# A nanobody against a Burkholderiaceae bacteriophage protein

Look first at one aspartate on the target, a negative charge on a helix right beside exposed leucine and valine side chains. It belongs to a bacteriophage protein from Burkholderiaceae, and our binder is a nanobody.

Here is the target, possibly a single domain of that protein: MIRTLPQPFVDALAVLDASIDSRNESLLDVLASIVHPDMICSLFDVCALEAEAKRVALRCIDYALTSGLDAEQSAALFAVIEPKIAGRF

And here is the starting nanobody: QVQLQESGGGLVQAGGSLRLSCAVSGSTSGINAYGWYRQAPGKQREFVASILSDDLTLYRDSVKGRFTISRDNAKNTVYLQMNSLKPEDTAVYYCNALTIEWEGVLTRDNYWGQGTQVTVSS

This is the structural model for those sequences.
Amino acid sequence: MIRTLPQPFVDALAVLDASIDSRNESLLDVLASIVHPDMICSLFDVCALEAEAKRVALRCIDYALTSGLDAEQSAALFAVIEPKIAGRF
Amino acid sequence: QVQLQESGGGLVQAGGSLRLSCAVSGSTSGINAYGWYRQAPGKQREFVASILSDDLTLYRDSVKGRFTISRDNAKNTVYLQMNSLKPEDTAVYYCNALTIEWEGVLTRDNYWGQGTQVTVSS
């Protein structure tokens, strides 16, 4: 069965795939903080995002706070972003 | 399946302009983003520009203000307008399509064209 992610998160994954610029790595922290209770995001690092990436980050946060993600959506997103987070360490 | 074919490359003097086109065919309804990447000899492929949903656009800093990505959905074509070209822009330019599908697992698939050569002489 095909499932869908909310559009802000689809856009966020596309931004991450497009960017080799370290300025957009904070988008990983935004996504991680949304889908994993132990992950945090610094607003100073979010402020450093390129303008379009920042707009996408804000839409992800708005969706998470107003609609919320279910457990399957959160797990699916974490599985995609976790290797990228791990690669930074 | 998605097929991509680039055109419009060539030789141009520094300061000149080119417009690249990417013809998109196949199953296009699932495409979440289009992009342009480039690769100079001996270097890694690098991001140039992307166009996302709602025509949100992203650019590599070195091309921002000089390059414009756009699309024409009626023609299934993606464009890269390249102005104020520099010798550093010399590369093979690749069109890319990104699909994001969730069938069992969430997957991201990239489709690539064959590339078109852009050469900027000094």
């Amino acid at each position: 069965m095909i499932r869908t992610l909310p559009q802000p998160f689809v856009d966020a994954l596309a931004v991450l795939d497009a960017s080799i610029d370290s300025r957009n790595e904070s988008l990983l922290d935004v996504l991680a903080s949304i889908v994993h209770p132990d992950m945090i995001c610094s607003l100073f690092d979010v402020c450093a995002l390129e303008a379009e990436a920042k707009r996408v980050a804000l839409r992800c946060i708005d969706y998470a706070l107003t609609s919320g993600l279910d457990a399957e959506q959160s797990a699916a997103l974490f599985a995609v972003i976790e290797p990228k987070i791990a690669g930074r360490f | 399946q998605v097929q991509l074919q680039e055109s419009g490359g060539g030789l141009v003097q520094a300061g000149g302009s080119l417009r690249l086109s990417c013809a998109v065919s196949g199953s296009t309804s699932g495409i979440n983003a289009y992009g342009w990447y480039r690769q100079a000899p001996g270097k890694q492929r690098e991001f140039v520009a992307s166009i996302l949903s709602d025509d949100l656009t992203l650019y590599r800093d070195s091309v921002k203000g000089r390059f414009t990505i756009s699309r024409d959905n009626a023609k299934n074509t993606v464009y890269l307008q390249m102005n104020s070209l520099k010798p550093e822009d010399t590369a093979v330019y690749y069109c890319n399509a990104l699909t994001i599908e969730w069938e069992g697992v969430l997957t991201r698939d990239n489709y690539w064209g064959q590339g078109t050569q852009v050469t900027v002489s000094s």

All the structures and binding effects we discuss come from computation, with nothing measured. Numbering runs sequentially along each chain, without an antibody scheme.

That aspartate is the target's Asp17. The binder's CDR3 stretches from there to the target's N-terminal loop, while CDR2 lies near target Asp11 and Glu52. Swaps are named by binder position, and each design is compared with the reference, the best design so far.

## The CDR2 edge and the Asp17 patch

We begin with p.Leu56Thr, which is predicted to be harmless. Threonine rests against the target's Glu52 as leucine does, so this contact seems not to need a large greasy group. The reference stays.

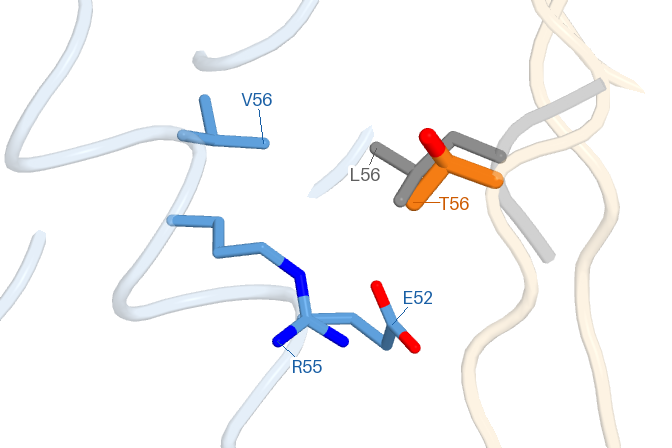
Binder p.Leu56Thr near target Glu52, Arg55 and Val56, with the old side chain gray, the new one orange and target residues blue. Throughout, dashed lines are the polar contacts of just the one model drawn; the text counts only contacts that most of the models share.

The swap p.Arg108His is also predicted to be neutral, and is set aside. Arginine forms a salt bridge with target Asp17 but sits near the like charge of Lys84. Histidine gives up both and touches target Leu13, while binder Leu98 and Asn110 pick up Asp17. The gains and losses may cancel.

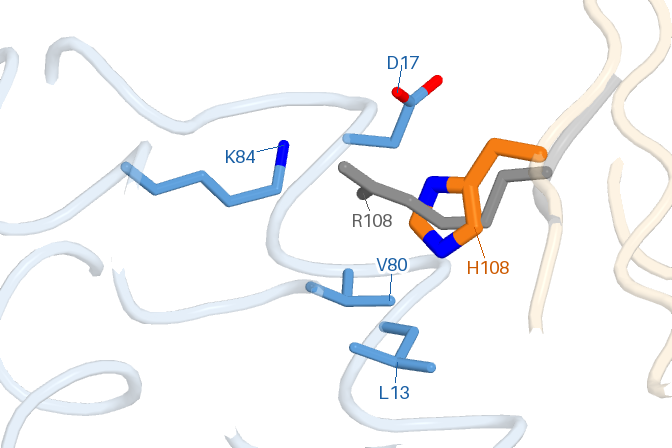
Binder p.Arg108His with target Leu13, Asp17, Val80 and Lys84.

## The CDR3 tip and CDR1

For p.Trp102Asp, the prediction is harmful. Tryptophan lies against the target's Arg3, Thr4, Leu5, Glu72, Gln73 and Ala76, with a backbone hydrogen bond to Arg3. With aspartate, no reliable complex emerges. A small charged group presumably cannot replace that broad ring.

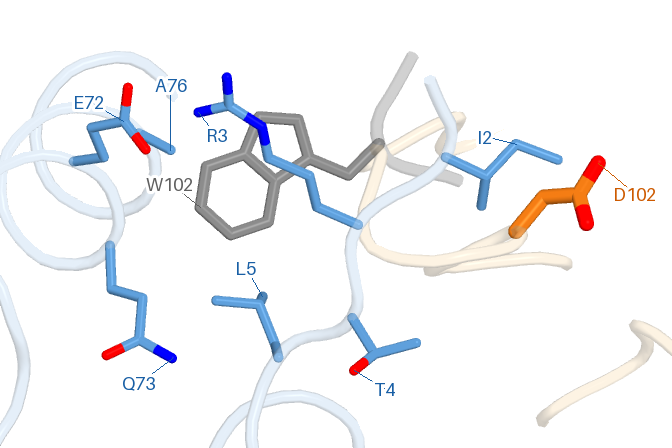
Binder p.Trp102Asp laid onto the reference pose, with target Arg3, Leu5, Gln73 and Ala76.

In CDR1, p.Asn32Met is predicted to be very harmful. Asparagine touches target Val10, and a hydrophobic replacement might seem suitable, yet the binder's placement becomes uncertain. Methionine may be too long or may disturb the loop; the contacts do not tell us.

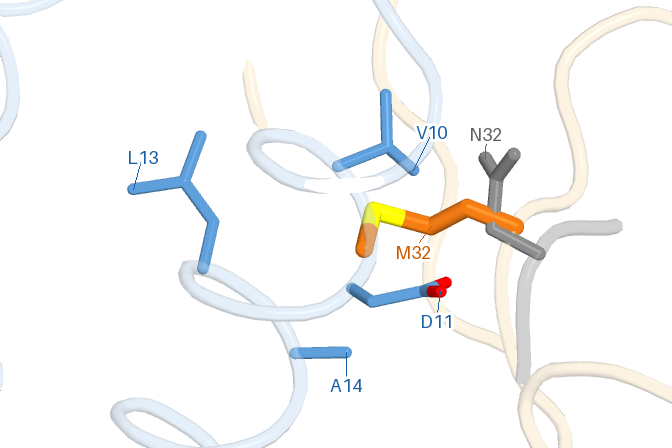
Binder p.Asn32Met near target Val10, Asp11, Leu13 and Ala14.

## The surface around Leu13 and Val80

Now p.Arg108Phe is predicted to be helpful, and it becomes the reference. The salt bridge and the nearby like charge disappear, and the ring covers target Leu13, Asp17 and Val80. Binder Leu98 and Asn110 again reach Asp17, while Ile100 lets go of target Val10. Covering the hydrophobic surface is apparently worth more than pairing the charge.

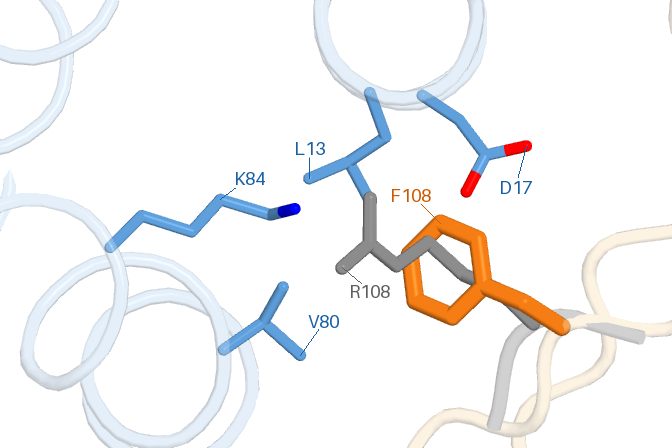
Binder p.Arg108Phe with target Leu13, Asp17, Val80 and Lys84.

Enlarging the ring with p.Phe108Trp is predicted to be harmful. Tryptophan keeps target Leu13 and Val80, reaches Lys84, and trades packing on Asp17 for a hydrogen bond. Those contacts do not explain the decline, though the larger ring may fit less comfortably.

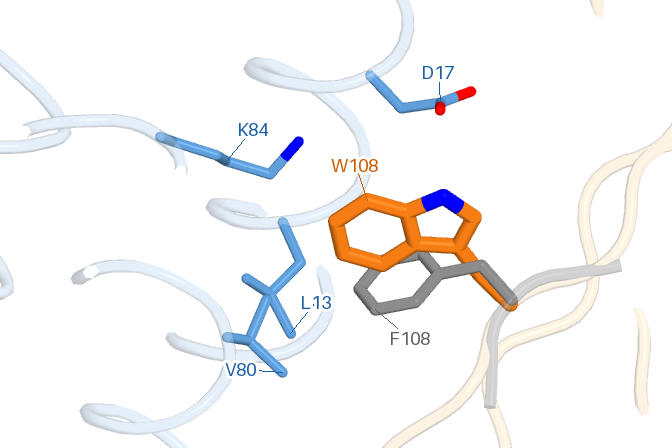
Binder p.Phe108Trp with target Leu13, Asp17, Val80 and Lys84.

With p.Leu106Ile, the predicted effect is helpful, and we have a new reference. Leucine already meets target Leu5, Ala76, Leu77 and Val80. Isoleucine keeps these and adds Leu13, so branching closer to the backbone seems to suit this hydrophobic hollow. Binder Glu103 also gains a hydrogen bond to the backbone of target Met1.

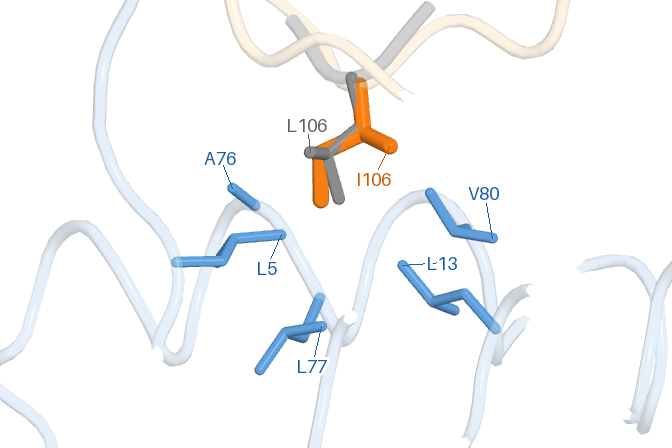
Binder p.Leu106Ile among target Leu5, Leu13, Ala76, Leu77 and Val80.

## CDR2 and CDR3 along the Ala14 helix

Together, p.Leu52Phe + p.Thr57Ala + p.Leu58Ile are predicted to be harmless. Position 52 shifts from target Asp11 to Ala14 and Val15, position 57 still only grazes Glu52, and position 58 keeps Val15 but loses Glu52. Binder Ser53 drops its hydrogen bond to target Gln7. It looks like an even trade, and we keep the reference.

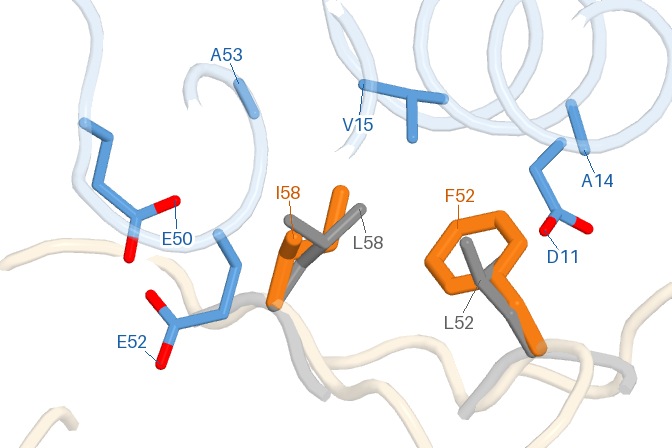
Binder p.Leu52Phe + p.Leu58Ile with target Asp11, Ala14, Val15 and Glu52.

The combination p.Leu56Tyr + p.Leu98Gly + p.Ile100Thr is predicted to be severely harmful, leaving no dependable pose. In the reference, Leu56 meets target Glu52 and Arg55, Leu98 meets Ala14 and Asp17, and Ile100 meets Leu13 and Ala14. Stripping hydrophobic cover from the helix is a plausible cause, but we cannot single out a swap.

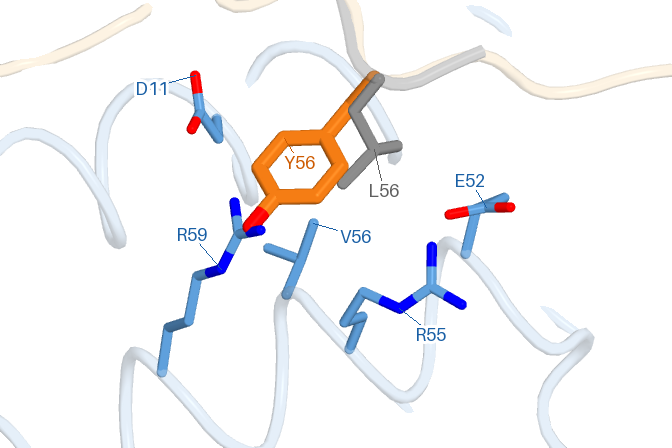
Binder p.Leu56Tyr laid onto the reference pose, near target Glu52, Arg55 and Val56.

On its own, p.Ile100Trp is predicted to be very harmful. Isoleucine sits against target Leu13 and Ala14, whereas the tryptophan design finds no convincing placement. There is probably too little room for a double ring.

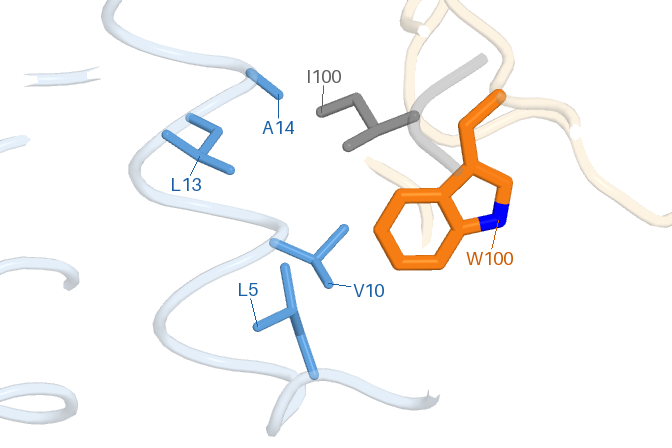
Binder p.Ile100Trp laid onto the reference pose, with target Val10, Leu13 and Ala14.

For p.Leu58Phe + p.Ile100Arg + p.Glu101Tyr, the prediction is again strongly harmful, and the complex is poorly defined. Leu58 normally touches target Val15 and Glu52, and Glu101 only brushes Ile2. Arginine brings length and charge to the nonpolar spot beside target Leu13, which makes it a suspect, though the other swaps may contribute.

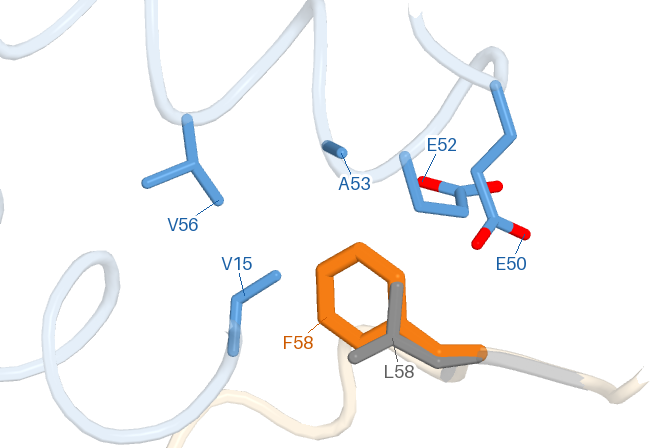
Binder p.Leu58Phe laid onto the reference pose, near target Val15, Glu50 and Glu52.

## Around the target's N-terminal loop

We turn to p.Ile106Tyr, predicted to be very harmful. Isoleucine nestles among target Leu5, Leu13, Ala76, Leu77 and Val80, and with tyrosine no trustworthy pose remains. A rigid ring with a polar tip likely overfills this hollow.

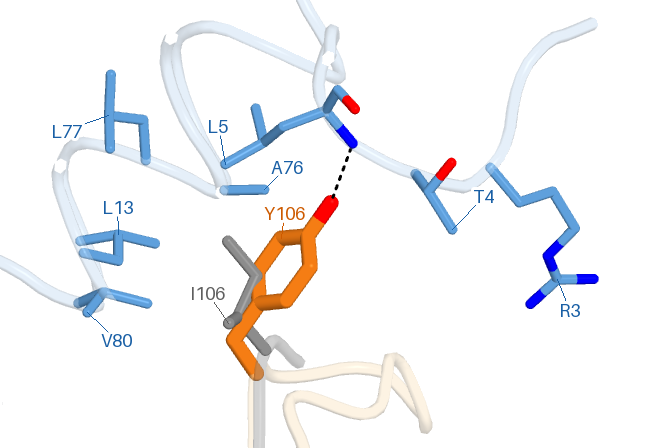
Binder p.Ile106Tyr with target Leu5, Leu13, Ala76, Leu77 and Val80.

Reversing a charge with p.Glu101Arg is predicted to be harmless. Glutamate hardly reaches target Ile2, and arginine makes no lasting contact, suggesting that this side chain mostly faces solvent. Binder Glu103 loses target Met1 at little apparent cost. The reference is unchanged.

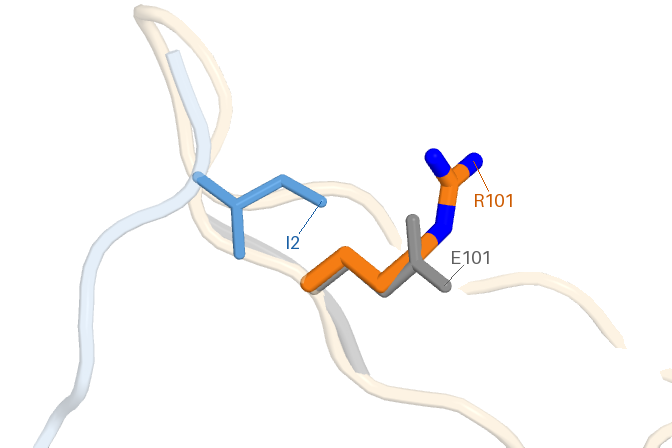
Binder p.Glu101Arg near target Ile2.

As a set, p.Asp54Ser + p.Leu56Thr + p.Trp102Tyr is predicted to be helpful, and all three enter the reference. Asp54 only skims target Arg59, whereas Ser54 hydrogen-bonds to target Asp11 as binder Ser53 releases it. Thr56 keeps target Glu52 but loses Arg55.

Tyr102 preserves most of tryptophan's packing, gives up target Glu72 and the Arg3 backbone bond, and hydrogen-bonds to the backbone of Gln73. Removing a negative charge near Asp11 may help, as may the new ring. Thr56 was neutral alone in the starting design, but we cannot divide the credit here.

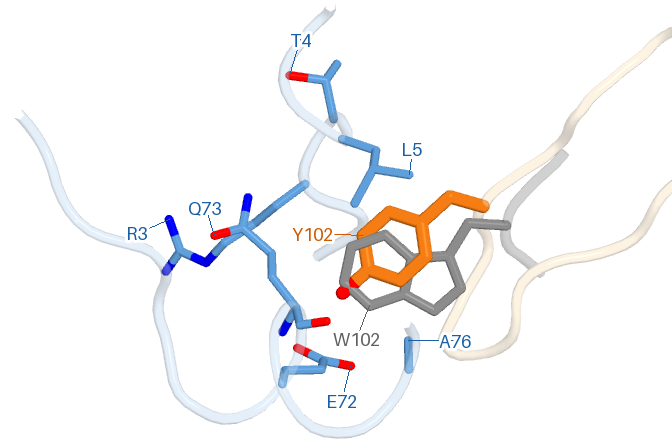
Binder p.Trp102Tyr with target Arg3, Thr4, Leu5, Gln73 and Ala76.

## The flanks of CDR2 and CDR3

Next, p.Thr57Glu + p.Ile106Met + p.Asn110Lys is predicted to be very harmful. Glu57 puts a negative charge near target Glu52, though contact stays slight, and Met106 touches the same residues as isoleucine. Lys110 turns a glancing contact with target Asp17 into a salt bridge, while binder Phe108 loses its packing there. These changes do not clearly account for so large a drop.

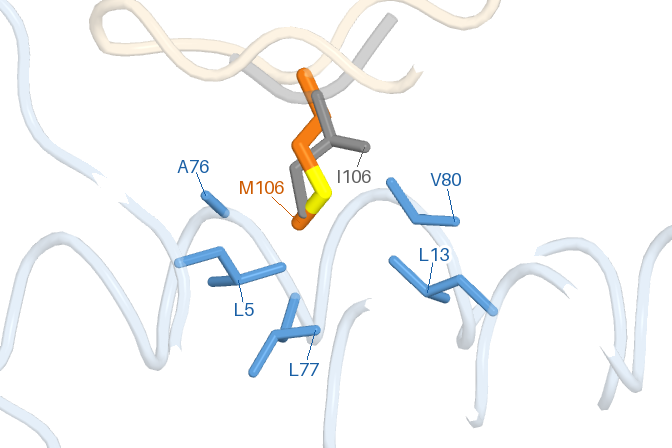
Binder p.Ile106Met among target Leu5, Leu13, Ala76, Leu77 and Val80.

The swap p.Asp55Gly is predicted to be harmless and is not kept. Neither residue holds a contact with the target, which may explain the tolerance, although binder Ser53 loses its hydrogen bond to target Gln7.

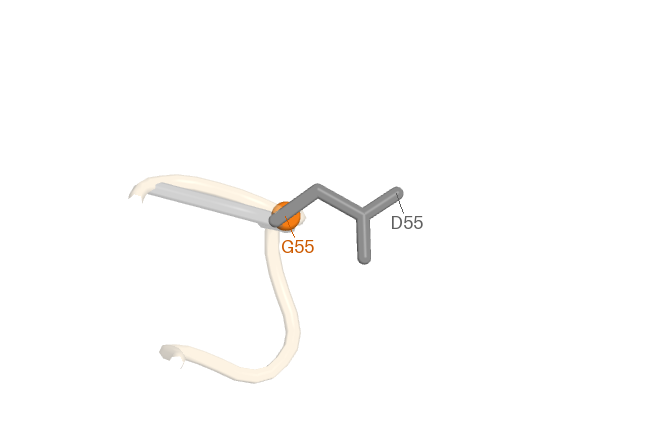
Binder p.Asp55Gly, with no target residue close enough to draw.

With p.Asp109Thr, the predicted effect is neutral, so the reference stands. Neither side chain engages the target consistently, and the charge here appears to matter little.

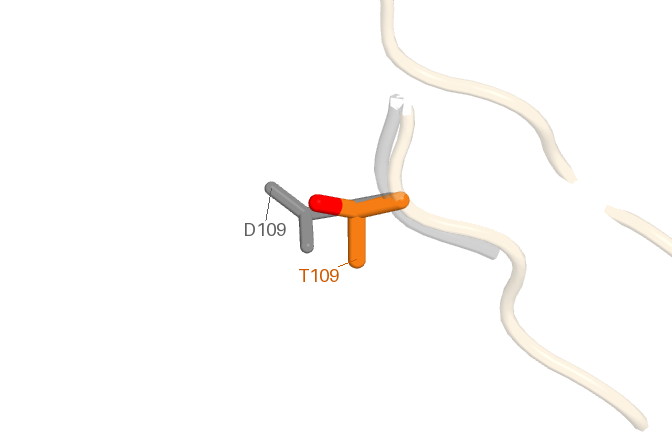
Binder p.Asp109Thr, with no target residue close enough to draw.

## The whole interface

The best design carries p.Asp54Ser + p.Leu56Thr + p.Trp102Tyr + p.Leu106Ile + p.Arg108Phe. It is predicted to bind far better than the starting nanobody, with a confidently modelled interface.

Its sequence is: QVQLQESGGGLVQAGGSLRLSCAVSGSTSGINAYGWYRQAPGKQREFVASILSSDTTLYRDSVKGRFTISRDNAKNTVYLQMNSLKPEDTAVYYCNALTIEYEGVITFDNYWGQGTQVTVSS

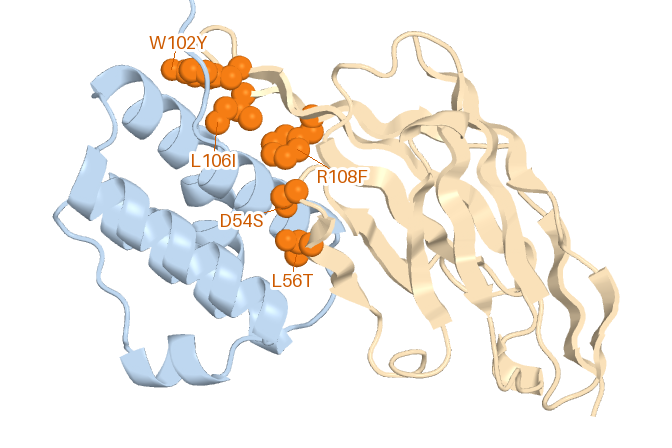
The final complex, with the target pale blue, the binder pale orange and the changed side chains as orange spheres.

So what does this target want? The predictions favor a closely fitted hydrophobic CDR3 over the target's Leu5, Leu13, Ala14, Ala76, Leu77 and Val80. On the binder, that means isoleucine at 100 and 106, phenylalanine at 108, and an aromatic ring at 102 against the N-terminal loop, with Leu98 retained beside them.

Around that core, the favored design keeps binder Asn32 against target Val10 and uses serines at 53 and 54 to hydrogen-bond to target Gln7 and Asp11. Binder positions 55, 101 and 109 tolerate the swaps tried.

The predictions argue against extra bulk, namely methionine at binder position 32, tryptophan at 100 or 108 and tyrosine at 106, and against aspartate at 102. As for the target's Asp17, the favored design packs against it and needs no salt bridge there.